# Substitutions in a nanobody against a Spartinivicinus DUF5329 protein

The surface covered by this nanobody lay where helices meet a loop on a DUF5329 family protein from Spartinivicinus. It mixed hydrophobic and charged side chains with exposed backbone. All structures and binding changes described here were predicted by a computational model, not observed.

Target sequence, possibly one domain of the protein: MDSMINRWVLLVASMFVLVSPTQASEQFANEVRYLKQQVKDTHCRFLYNGKQYQPAAMLDYIERKQTVFKDDISNAEEFIVLTASRSAKTGQPLKIQCPGKPAMKTKGWLLDKLQTYRLMSQSVAN

Starting nanobody: EVQLVESGGGVVQPGGSLRLSCVASRIVPNLFPMAWYRQTPGNQRDWLATITKSGRTNYADSVKGRFTVSRDNAKNTVYLQMNSLRPEDTALYYCRDFANDYWGQGTLVTVSS

Predicted structure:
Amino acid sequence: MDSMINRWVLLVASMFVLVSPTQASEQFANEVRYLKQQVKDTHCRFLYNGKQYQPAAMLDYIERKQTVFKDDISNAEEFIVLTASRSAKTGQPLKIQCPGKPAMKTKGWLLDKLQTYRLMSQSVAN
Amino acid sequence: EVQLVESGGGVVQPGGSLRLSCVASRIVPNLFPMAWYRQTPGNQRDWLATITKSGRTNYADSVKGRFTVSRDNAKNTVYLQMNSLRPEDTALYYCRDFANDYWGQGTLVTVSS
């Protein structure tokens, strides 16, 4: 009884998935690429600084801010928060408005895309 | 609920100095890059300075050379040192991290003789 319990405890402890720095860096790069593609391909418009912008302009904005914050971005959530969530000039949220829908925060829109990507990636890896 | 609380405002004569503080209302393990803003009556908030997690700084031209932003990550606190204050620096001052969706009450700075 006790030896079987100890074997089960060791097996549970060995189930932790270890991700190497190289795999973590590759997954981060893939997630950022996916998020940028979602911005590039959307038919929605982006609202900030009192103006409306096309996807190409938003992608350019994101890439400029990625350069500014390069040392502060180590995962996709930090990428979203620092490049696409808030106007640096005014501190106001960036918004996205899709045809026929009310505007929403770009942070929420991108976090949803990230979650979808992660779920698809888990399914494929299995 | 996490809030950022500004403090250190007051009345000061032209040419004077003040140091503002921005502290989380509770311990927050991951403060994002932080920014300072100010607002005068009837106007939008204006960006003043940003400090990254690593300590890199950037300033608006109107305050460059007079204001210095710094941070103490162990205390979840960001500071704004304001020197050579002018009457046009009179404003309500705010801090915000990039993840926070809310503004605090701010801290009032009055520069008058």
């Amino acid at each position: 009884m006790d030896s079987m319990i100890n074997r089960w405890v060791l097996l549970v402890a060995s189930m932790f998935v270890l991700v190497s720095p190289t795999q973590a860096s590759e997954q981060f790069a893939n997630e950022v690429r996916y998020l940028k593609q979602q911005v590039k391909d959307t038919h929605c418009r982006f609202l900030y600084n009192g103006k409306q912008y096309q996807p190409a302009a938003m992608l350019d904005y994101i890439e400029r801010k990625q350069t500014v914050f390069k040392d502060d971005i180590s995962n996709a959530e930090e990428f979203i928060v620092l490049t696409a969530s808030r106007s640096a000039k005014t501190g106001q949220p960036l918004k996205i408005q899709c045809p026929g829908k009310p505007a929403m925060k770009t942070k929420g829109w991108l976090l949803d895309k990230l979650q979808t990507y992660r779920l698809m990636s888990q399914s494929v890896a299995n | 609920e996490v809030q950022l609380v500004e403090s250190g405002g007051g009345v000061v004569q032209p040419g004077g100095s003040l140091r503002l503080s921005c502290v989380a209302s509770r311990i927050v393990p991951n403060l994002f890059p932080m920014a300072w803003y100010r607002q005068t009556p009837g106007n939008q908030r204006d960006w003043l300075a940003t400090i990254t997690k690593s300590g890199r700084t950037n300033y608006a031209d109107s305050v460059k050379g007079r204001f210095t932003v710094s941070r103490d990550n162990a205390k979840n606190t960001v500071y704004l040192q304001m020197n050579s204050l002018r009457p046009e620096d009179t404003a309500l001052y705010y801090c915000r991290d990039f993840a926070n969706d809310y503004w605090g009450q701010g801290t009032l700075v009055t520069v008058s003789s």

The target's helices presented hydrophobic Val68, Phe69, Val81 and Leu82, acidic Asp71, Asp72 and Glu78, and basic Lys107. Its loop ran from Ser85 to Gly91 and included Arg86. Residues were numbered sequentially along each chain, not by an antibody scheme. Each trial was compared with the baseline, the best design up to that point.

## Trial 1: P33Y+A99T

In the starting binder, Pro33 of CDR1 packed against the target's Phe69, Asp72 and Leu82, while Ala99 of CDR3 hydrogen-bonded through its backbone to target Lys107. The predicted affinity of P33Y+A99T came out ahead, and the variant became the baseline.

Tyr33 packed on Leu82, and Thr99 kept the backbone bond. The binder shifted, bringing its Arg56 against target Val68 and Phe69 and its Phe98 against target Arg86, while its Tyr37 lost several loop contacts. The gain may have come from this reseating, and neither substitution could be credited alone.

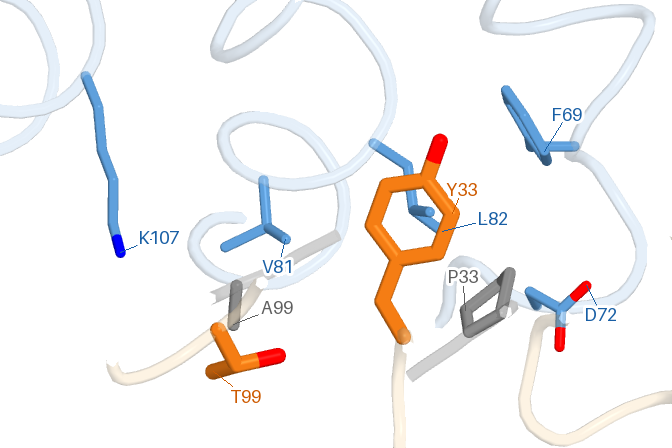
P33Y+A99T near target Phe69, Asp72, Val81, Leu82 and Lys107, with old side chains in gray, new ones in orange and target residues in blue. The close-ups each come from a single predicted structure, whose polar contacts are dashed; the text follows the consensus of the predictions, so the two can differ.

## Trial 2: F32V+Y33S

Binder Phe32, in CDR1, lay against the target's Asp72, Glu78, Val81 and Leu82, and neighboring Tyr33 against Leu82. For binding to the target, F32V+Y33S was predicted to be detrimental.

Val32 kept most of those partners but lost Asp72, and Ser33 only grazed Val81 and Leu82. Binder Lys53 gained a salt bridge to target Glu78, which apparently did not repay the thinner cover over the hydrophobic patch.

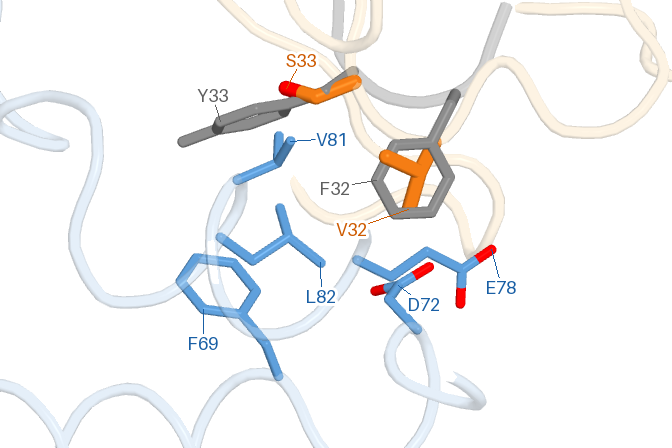
F32V+Y33S with target Phe69, Asp72, Glu78, Val81 and Leu82.

## Trial 3: K53Y

Lys53, in the binder's CDR2, only brushed target Asp72 in this baseline. K53Y was modelled as a far weaker binder.

No reliable pose emerged. So faint a contact did not explain so large a loss, although lysine's charge may have mattered beside acidic Asp72 and Glu78, or the ring may have fitted poorly.

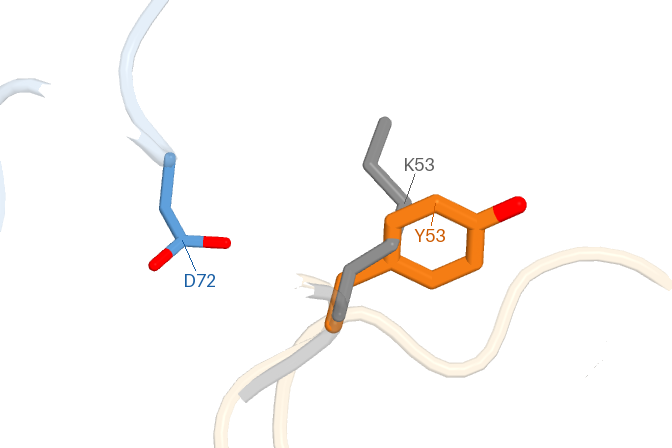
K53Y laid onto the baseline's pose, beside target Asp72.

## Trial 4: T99D

The binder's Thr99 held target Lys107 through a backbone hydrogen bond. The T99D variant probably bound worse, according to the model.

Asp99 kept that bond and added a salt bridge to Lys107, and binder Tyr37 and Arg96 gained loop contacts. None of this explained the decline. Possibly the carboxylate paid more to shed its water than the charge pair returned.

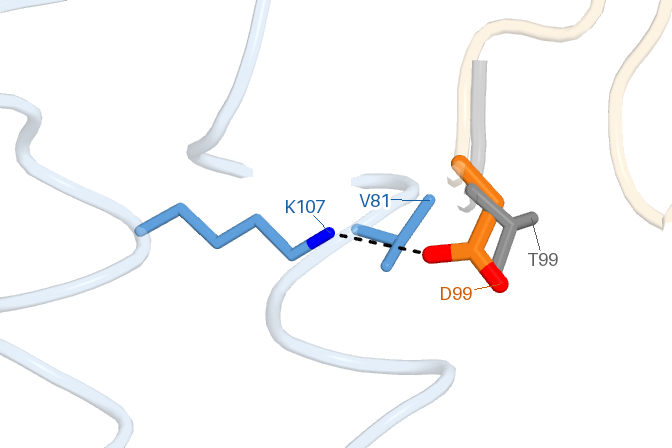
T99D with target Val81 and Lys107.

## Trial 5: R56W

Binder Arg56, in CDR2, packed on the target's Val68 and Phe69 and hydrogen-bonded to the Val68 backbone. The computed binding of R56W outperformed the baseline, and the substitution was carried forward.

Trp56 gave up the hydrogen bond but packed on Val68, Phe69 and Ala88. Binder Tyr33 also reached Ala88. In the framework, Trp47 gained a bond to the backbone of target Lys89, and Tyr37 switched its bond from target Gly91 to Thr90. The broad indole ring likely suited this nonpolar surface better than a charged side chain, spanning from helix to loop.

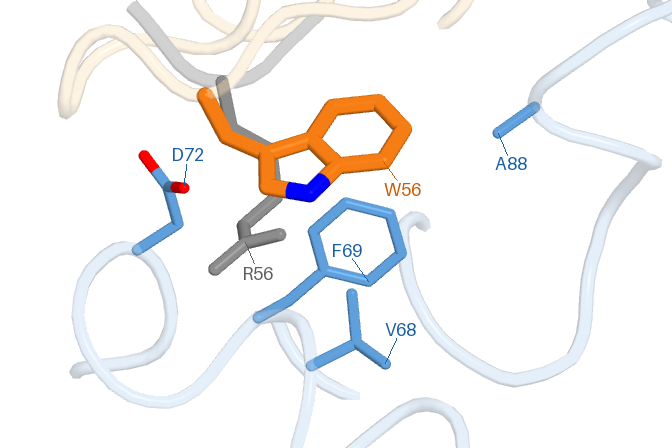
R56W with target Val68, Phe69, Asp72 and Ala88.

## Trial 6: D101N

Asp101, in the binder's CDR3, formed a salt bridge with target Arg86. The predicted affinity of D101N came out far behind the baseline.

The model could not place the variant with confidence. Asparagine is nearly the same size and shape as aspartate, so the missing negative charge opposite Arg86 was the likeliest cause.

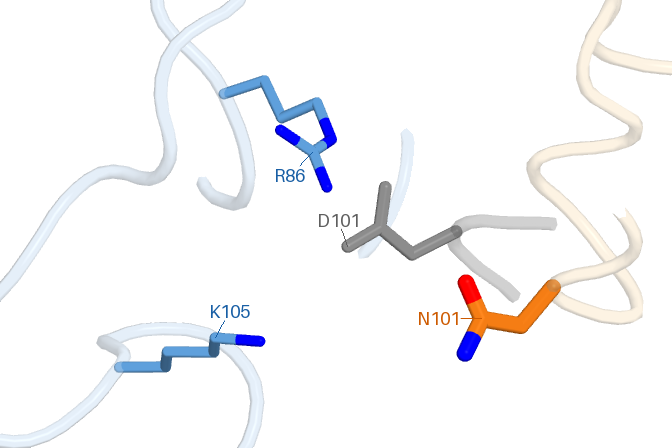
D101N with target Arg86 and Lys105.

## Trial 7: F32Y+Y33D

Binder Phe32 contacted the target's Asp72, Glu78, Val81 and Leu82, and Tyr33 now rested on Val81, Leu82 and Ala88. For predicted binding, F32Y+Y33D was severely detrimental.

There was no dependable pose to inspect. A hydroxyl and a carboxylate would both be costly to bury against a hydrophobic patch, but their effects could not be separated.

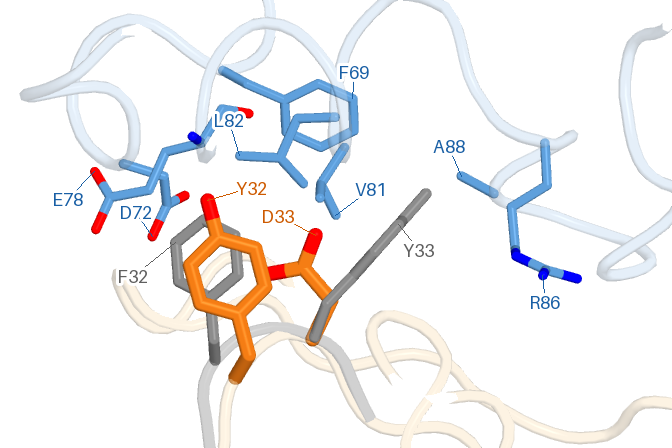
F32Y+Y33D laid onto the baseline's pose, with target Phe69, Asp72, Glu78, Val81, Leu82, Arg86 and Ala88.

## Trial 8: Y33S+F98Y

Binder Tyr33 covered target Val81, Leu82 and Ala88. Phe98, in CDR3, packed on the target's Arg86, Ala88 and Gly91 and bonded to Arg86 through its own backbone. Y33S+F98Y was computed to be a much weaker binder than the baseline.

Its placement was again uncertain. Removing one ring and adding a hydroxyl to the other may have disturbed the packing around Ala88, which both residues had touched.

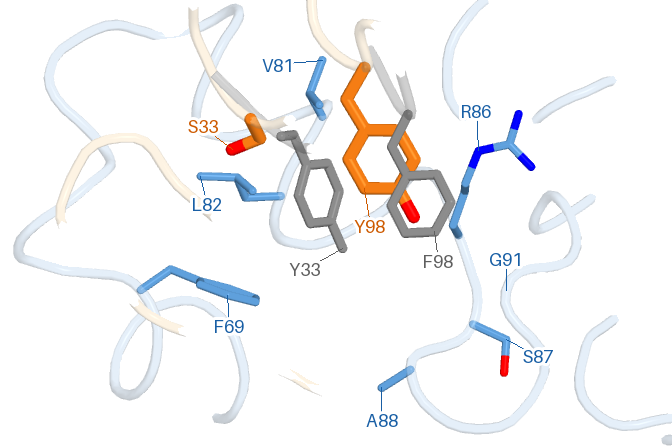
Y33S+F98Y with target Phe69, Val81, Leu82, Arg86, Ala88 and Gly91.

## Trial 9: S54H+F98W

Ser54, in the binder's CDR2, touched target Asp71 and hydrogen-bonded to Asp72, while Phe98 lay on the loop at Arg86, Ala88 and Gly91. The model suggested that S54H+F98W probably bound worse.

His54 kept the Asp72 bonds and added one to the Asp71 backbone. Trp98 packed on target Arg86, Thr90 and Gly91, losing Ala88 and the backbone bond to Arg86. Binder Tyr33, Tyr37 and Trp47 also lost loop contacts. This suggested that tryptophan was too bulky there, though His54 could have contributed.

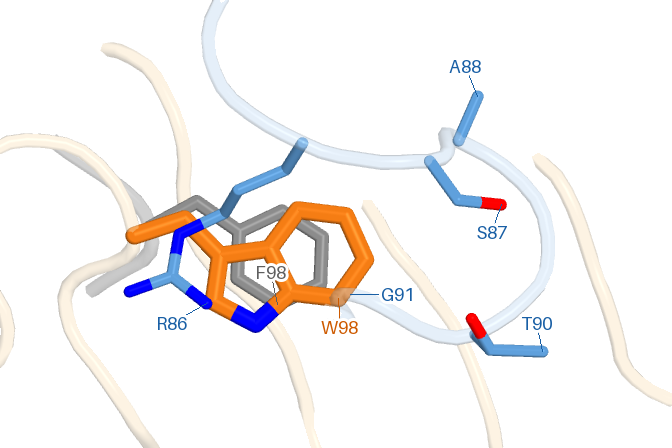
F98W with target Arg86, Ser87, Ala88, Thr90 and Gly91.

## Trial 10: F32L+F98M

The binder's Phe32 sat on target Asp72, Glu78, Val81 and Leu82, and its Phe98 on target Arg86, Ala88 and Gly91. The predicted binding of F32L+F98M surpassed the baseline, and both substitutions were kept.

Leu32 retained Glu78, Val81 and Leu82, and Met98 retained Arg86 and Ala88, including the backbone bond. Each new residue touched less of the target, but binder Tyr33 now hydrogen-bonded to the backbone of Arg86 and Ala88. Slimmer, more flexible neighbors may have let the tyrosine settle against the loop, an effect that could not be assigned to either one.

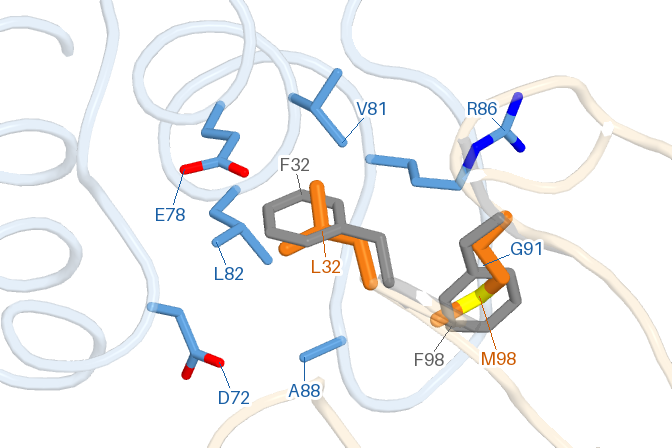
F32L+F98M with target Asp72, Glu78, Val81, Leu82, Arg86, Ala88 and Gly91.

## Trial 11: L32Y+R96Y

Binder Leu32 packed on target Glu78, Val81 and Leu82. Arg96, in CDR3, bonded to the backbone of target Gly91 but sat near the like charge of Arg86. The modelled affinity of L32Y+R96Y fell far behind the baseline.

Tyr96 removed the like-charge pairing, packing on Arg86 and hydrogen-bonding to it. However, the pose moved, Tyr32 had no lasting contact, and binder Tyr33 lost its bonds to the loop. Those losses seemed to outweigh the new contacts.

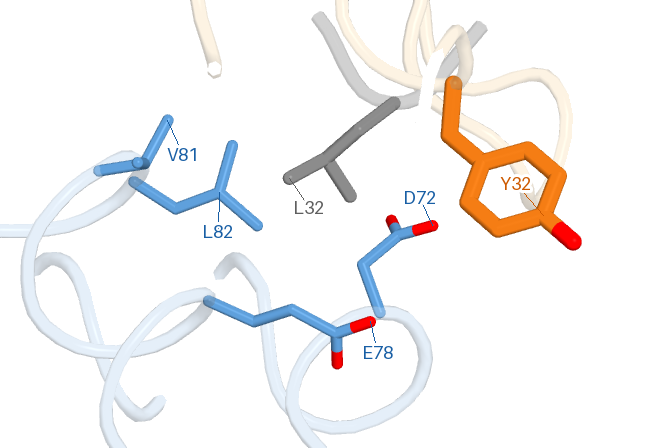
L32Y with target Asp72, Glu78, Val81 and Leu82.

## Trial 12: K53Y+D101W

In this baseline, binder Lys53 had a backbone bond to target Asp72 and a salt bridge to Glu78, while Asp101 paired with target Arg86. For binding, K53Y+D101W was predicted to be strongly detrimental.

The model found no convincing arrangement. Both salt-bridging residues had given way to neutral rings, and the result agreed with the earlier single substitutions at these positions.

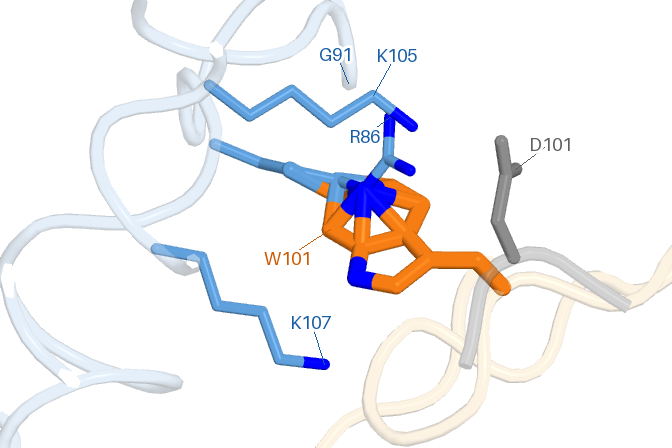
D101W with target Arg86, Gly91, Lys105 and Lys107.

## Trial 13: Y33R

Binder Tyr33 packed on the target's Val81, Leu82, Arg86 and Ala88 and bonded to the backbone of Arg86 and Ala88. As a variant of the baseline, Y33R was expected to be a weaker binder.

Arg33 touched Leu82 and bonded to the Val81 backbone, but left the loop. The binder's Thr50 and Trp56 lost Ala88, and its Met98 no longer packed on Arg86. A long polar side chain apparently could not replace the ring, and its positive charge may have been unwelcome near Arg86.

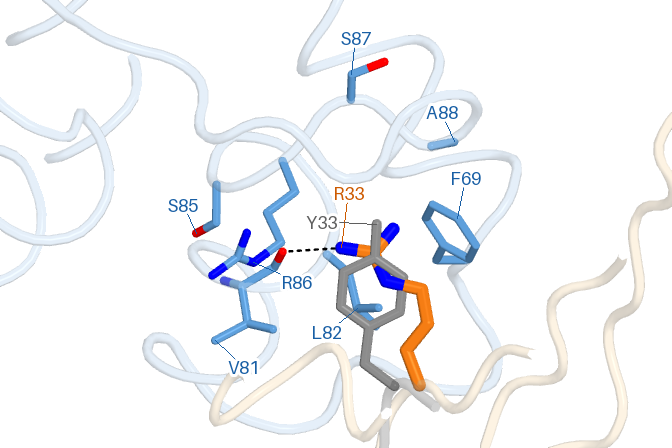
Y33R with target Phe69, Val81, Leu82, Arg86 and Ala88.

## Trial 14: W56D+T99S

The binder's Trp56 covered target Val68, Phe69 and Ala88, while Thr99 touched target Val81 and bonded to Lys107. In the prediction, W56D+T99S probably bound less well.

Ser99 preserved both interactions, whereas Asp56 made only glancing contact with Val68, Phe69 and Asp72. Binder Tyr33 also lost its loop hydrogen bonds. Position 56 was the likelier source, since a short acid would cover little hydrophobic surface and would lie near acidic Asp72.

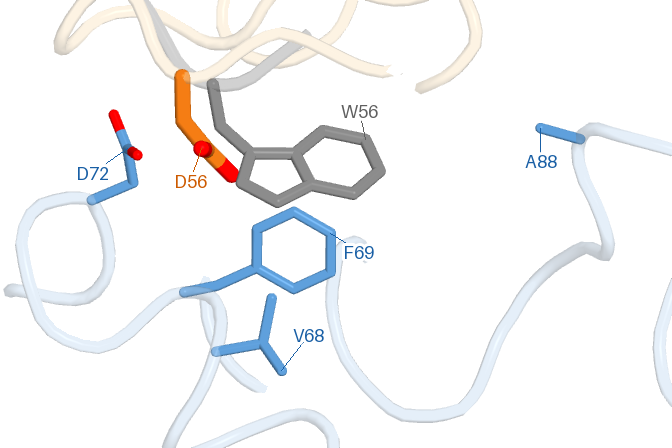
W56D with target Val68, Phe69, Asp72 and Ala88.

## Trial 15: L32A+M98L

Binder Leu32 rested on target Glu78, Val81 and Leu82, and Met98 on target Arg86 and Ala88. The computed binding of L32A+M98L underperformed the baseline by a wide margin.

Ala32 kept no stable contact. Leu98 held Arg86 but lost Ala88. Alanine was probably too short to cover the helix, and branched leucine may have followed the loop less well than methionine.

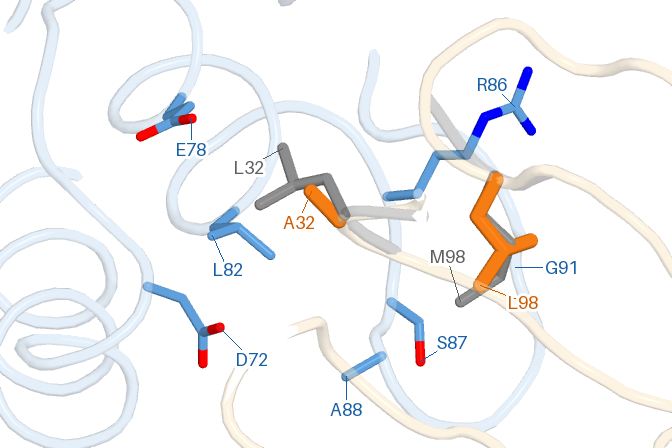
L32A+M98L with target Asp72, Glu78, Leu82, Arg86, Ala88 and Gly91.

## Trial 16: N30Y+Y33T

Asn30, in the binder's CDR1, lightly touched target Glu78, while Tyr33 linked target Val81 and Leu82 to the loop. The predicted affinity of N30Y+Y33T came out far behind.

Tyr30 found no consistent partner, and Thr33 packed only on Val81. The pose shifted, taking binder Leu32 off Val81 and Leu82 and bringing binder Arg96 near the like charge of target Lys107. Losing the ring at 33 plausibly contributed, though Tyr30 could not be cleared.

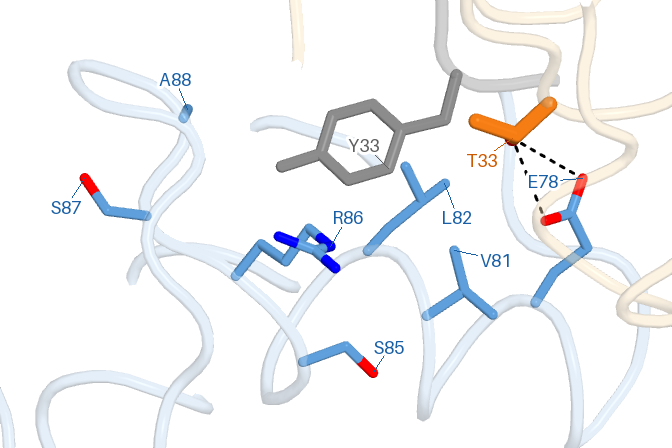
Y33T with target Glu78, Val81, Leu82, Arg86 and Ala88.

## Trial 17: T99G

Binder Thr99 packed on target Val81 and bonded through its backbone to Lys107. For predicted binding, T99G was about neutral, and the baseline kept threonine.

Gly99 lost the Val81 contact but retained the hydrogen bond, which needs no side chain. The threonine side chain therefore seemed to add little in this design.

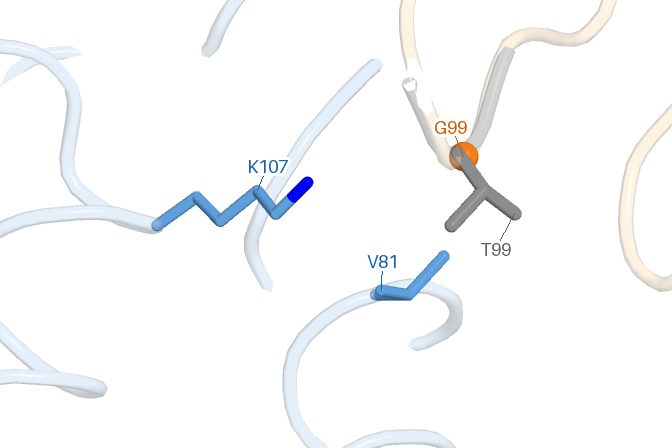
T99G with target Val81 and Lys107.

## Trial 18: T52W+N58M

In the binder's CDR2, Thr52 packed on target Phe69 and Asp72 and hydrogen-bonded to Asp72, while Asn58 skimmed target Lys89. T52W+N58M was modelled as a far weaker binder.

Trp52 reached Ala88 and Met58 packed on Lys89, but the Asp72 bond from position 52 disappeared. Binder Tyr33 lost Val81 and its bonds to the loop backbone. The new indole may have crowded the tyrosine, exchanging specific hydrogen bonds for bulk.

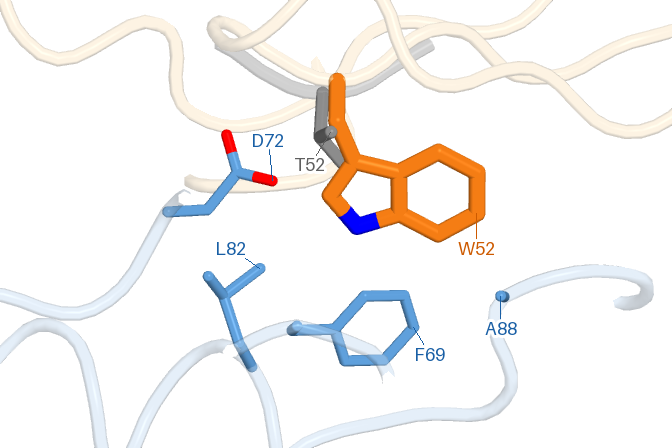
T52W with target Phe69, Asp72, Leu82 and Ala88.

## Trial 19: Y33S

Binder Tyr33 spanned target Val81, Leu82, Arg86 and Ala88, with hydrogen bonds to the loop backbone. The Y33S variant probably bound worse, by the model's estimate.

Ser33 scarcely reached Leu82, and binder Trp56 lost its contact with Ala88. Serine also has a hydroxyl, so tyrosine's advantage likely lay in the ring, which covered the helix and carried that hydroxyl out to the loop.

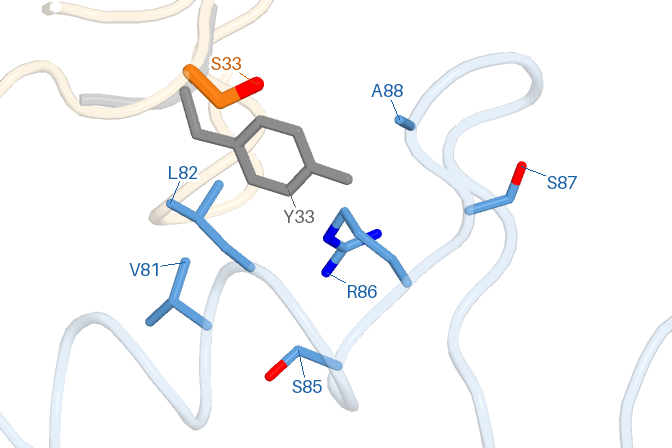
Y33S with target Val81, Leu82, Arg86 and Ala88.

## The final design and what the target favors

The best design was the baseline set in trial 10, carrying F32L+P33Y+R56W+F98M+A99T. It was predicted to bind far better than the starting nanobody, with a confidently modelled interface.

Final sequence: EVQLVESGGGVVQPGGSLRLSCVASRIVPNLLYMAWYRQTPGNQRDWLATITKSGWTNYADSVKGRFTVSRDNAKNTVYLQMNSLRPEDTALYYCRDMTNDYWGQGTLVTVSS

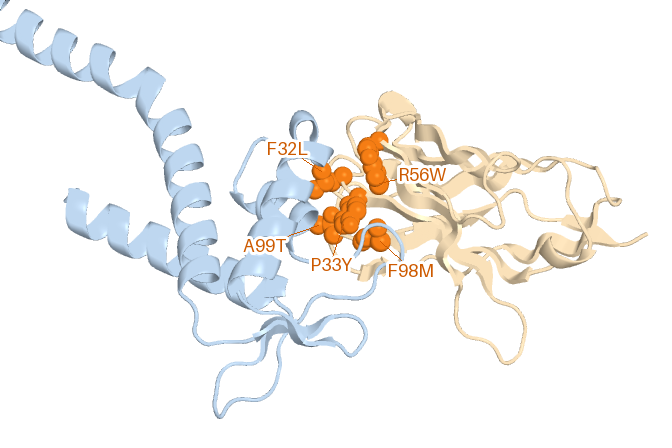
The final complex, with the target in pale blue, the binder in pale orange and side chains that differ from the start as orange spheres.

The predictions favored hydrophobic cover that joined the target's helices to its loop. Binder position 33 was best served by tyrosine, which packed on Val81 and Leu82 and bonded to the loop backbone. Position 56 favored tryptophan across Val68, Phe69 and Ala88. Medium-sized hydrophobic residues suited positions 32 and 98, although leucine and methionine were only introduced together.

Around this core, the predictions favored keeping binder Asp101 opposite target Arg86 and binder Lys53 near target Asp72 and Glu78. Small hydroxyl-bearing residues at 52 and 54 bonded to Asp72, and framework Tyr37 and Trp47 held the loop backbone. Position 99 worked mainly through its own backbone and tolerated glycine.

The predictions disfavored small or charged residues at 33, tyrosine at 53, loss of the charge at 101 and aspartate at 99. On the weaker evidence of paired substitutions, they also disfavored alanine or tyrosine at 32, aspartate at 56, tyrosine at 98 and tryptophan at 52 or 98. Added contacts generally did not help when they came at the expense of Tyr33's hold on the target loop.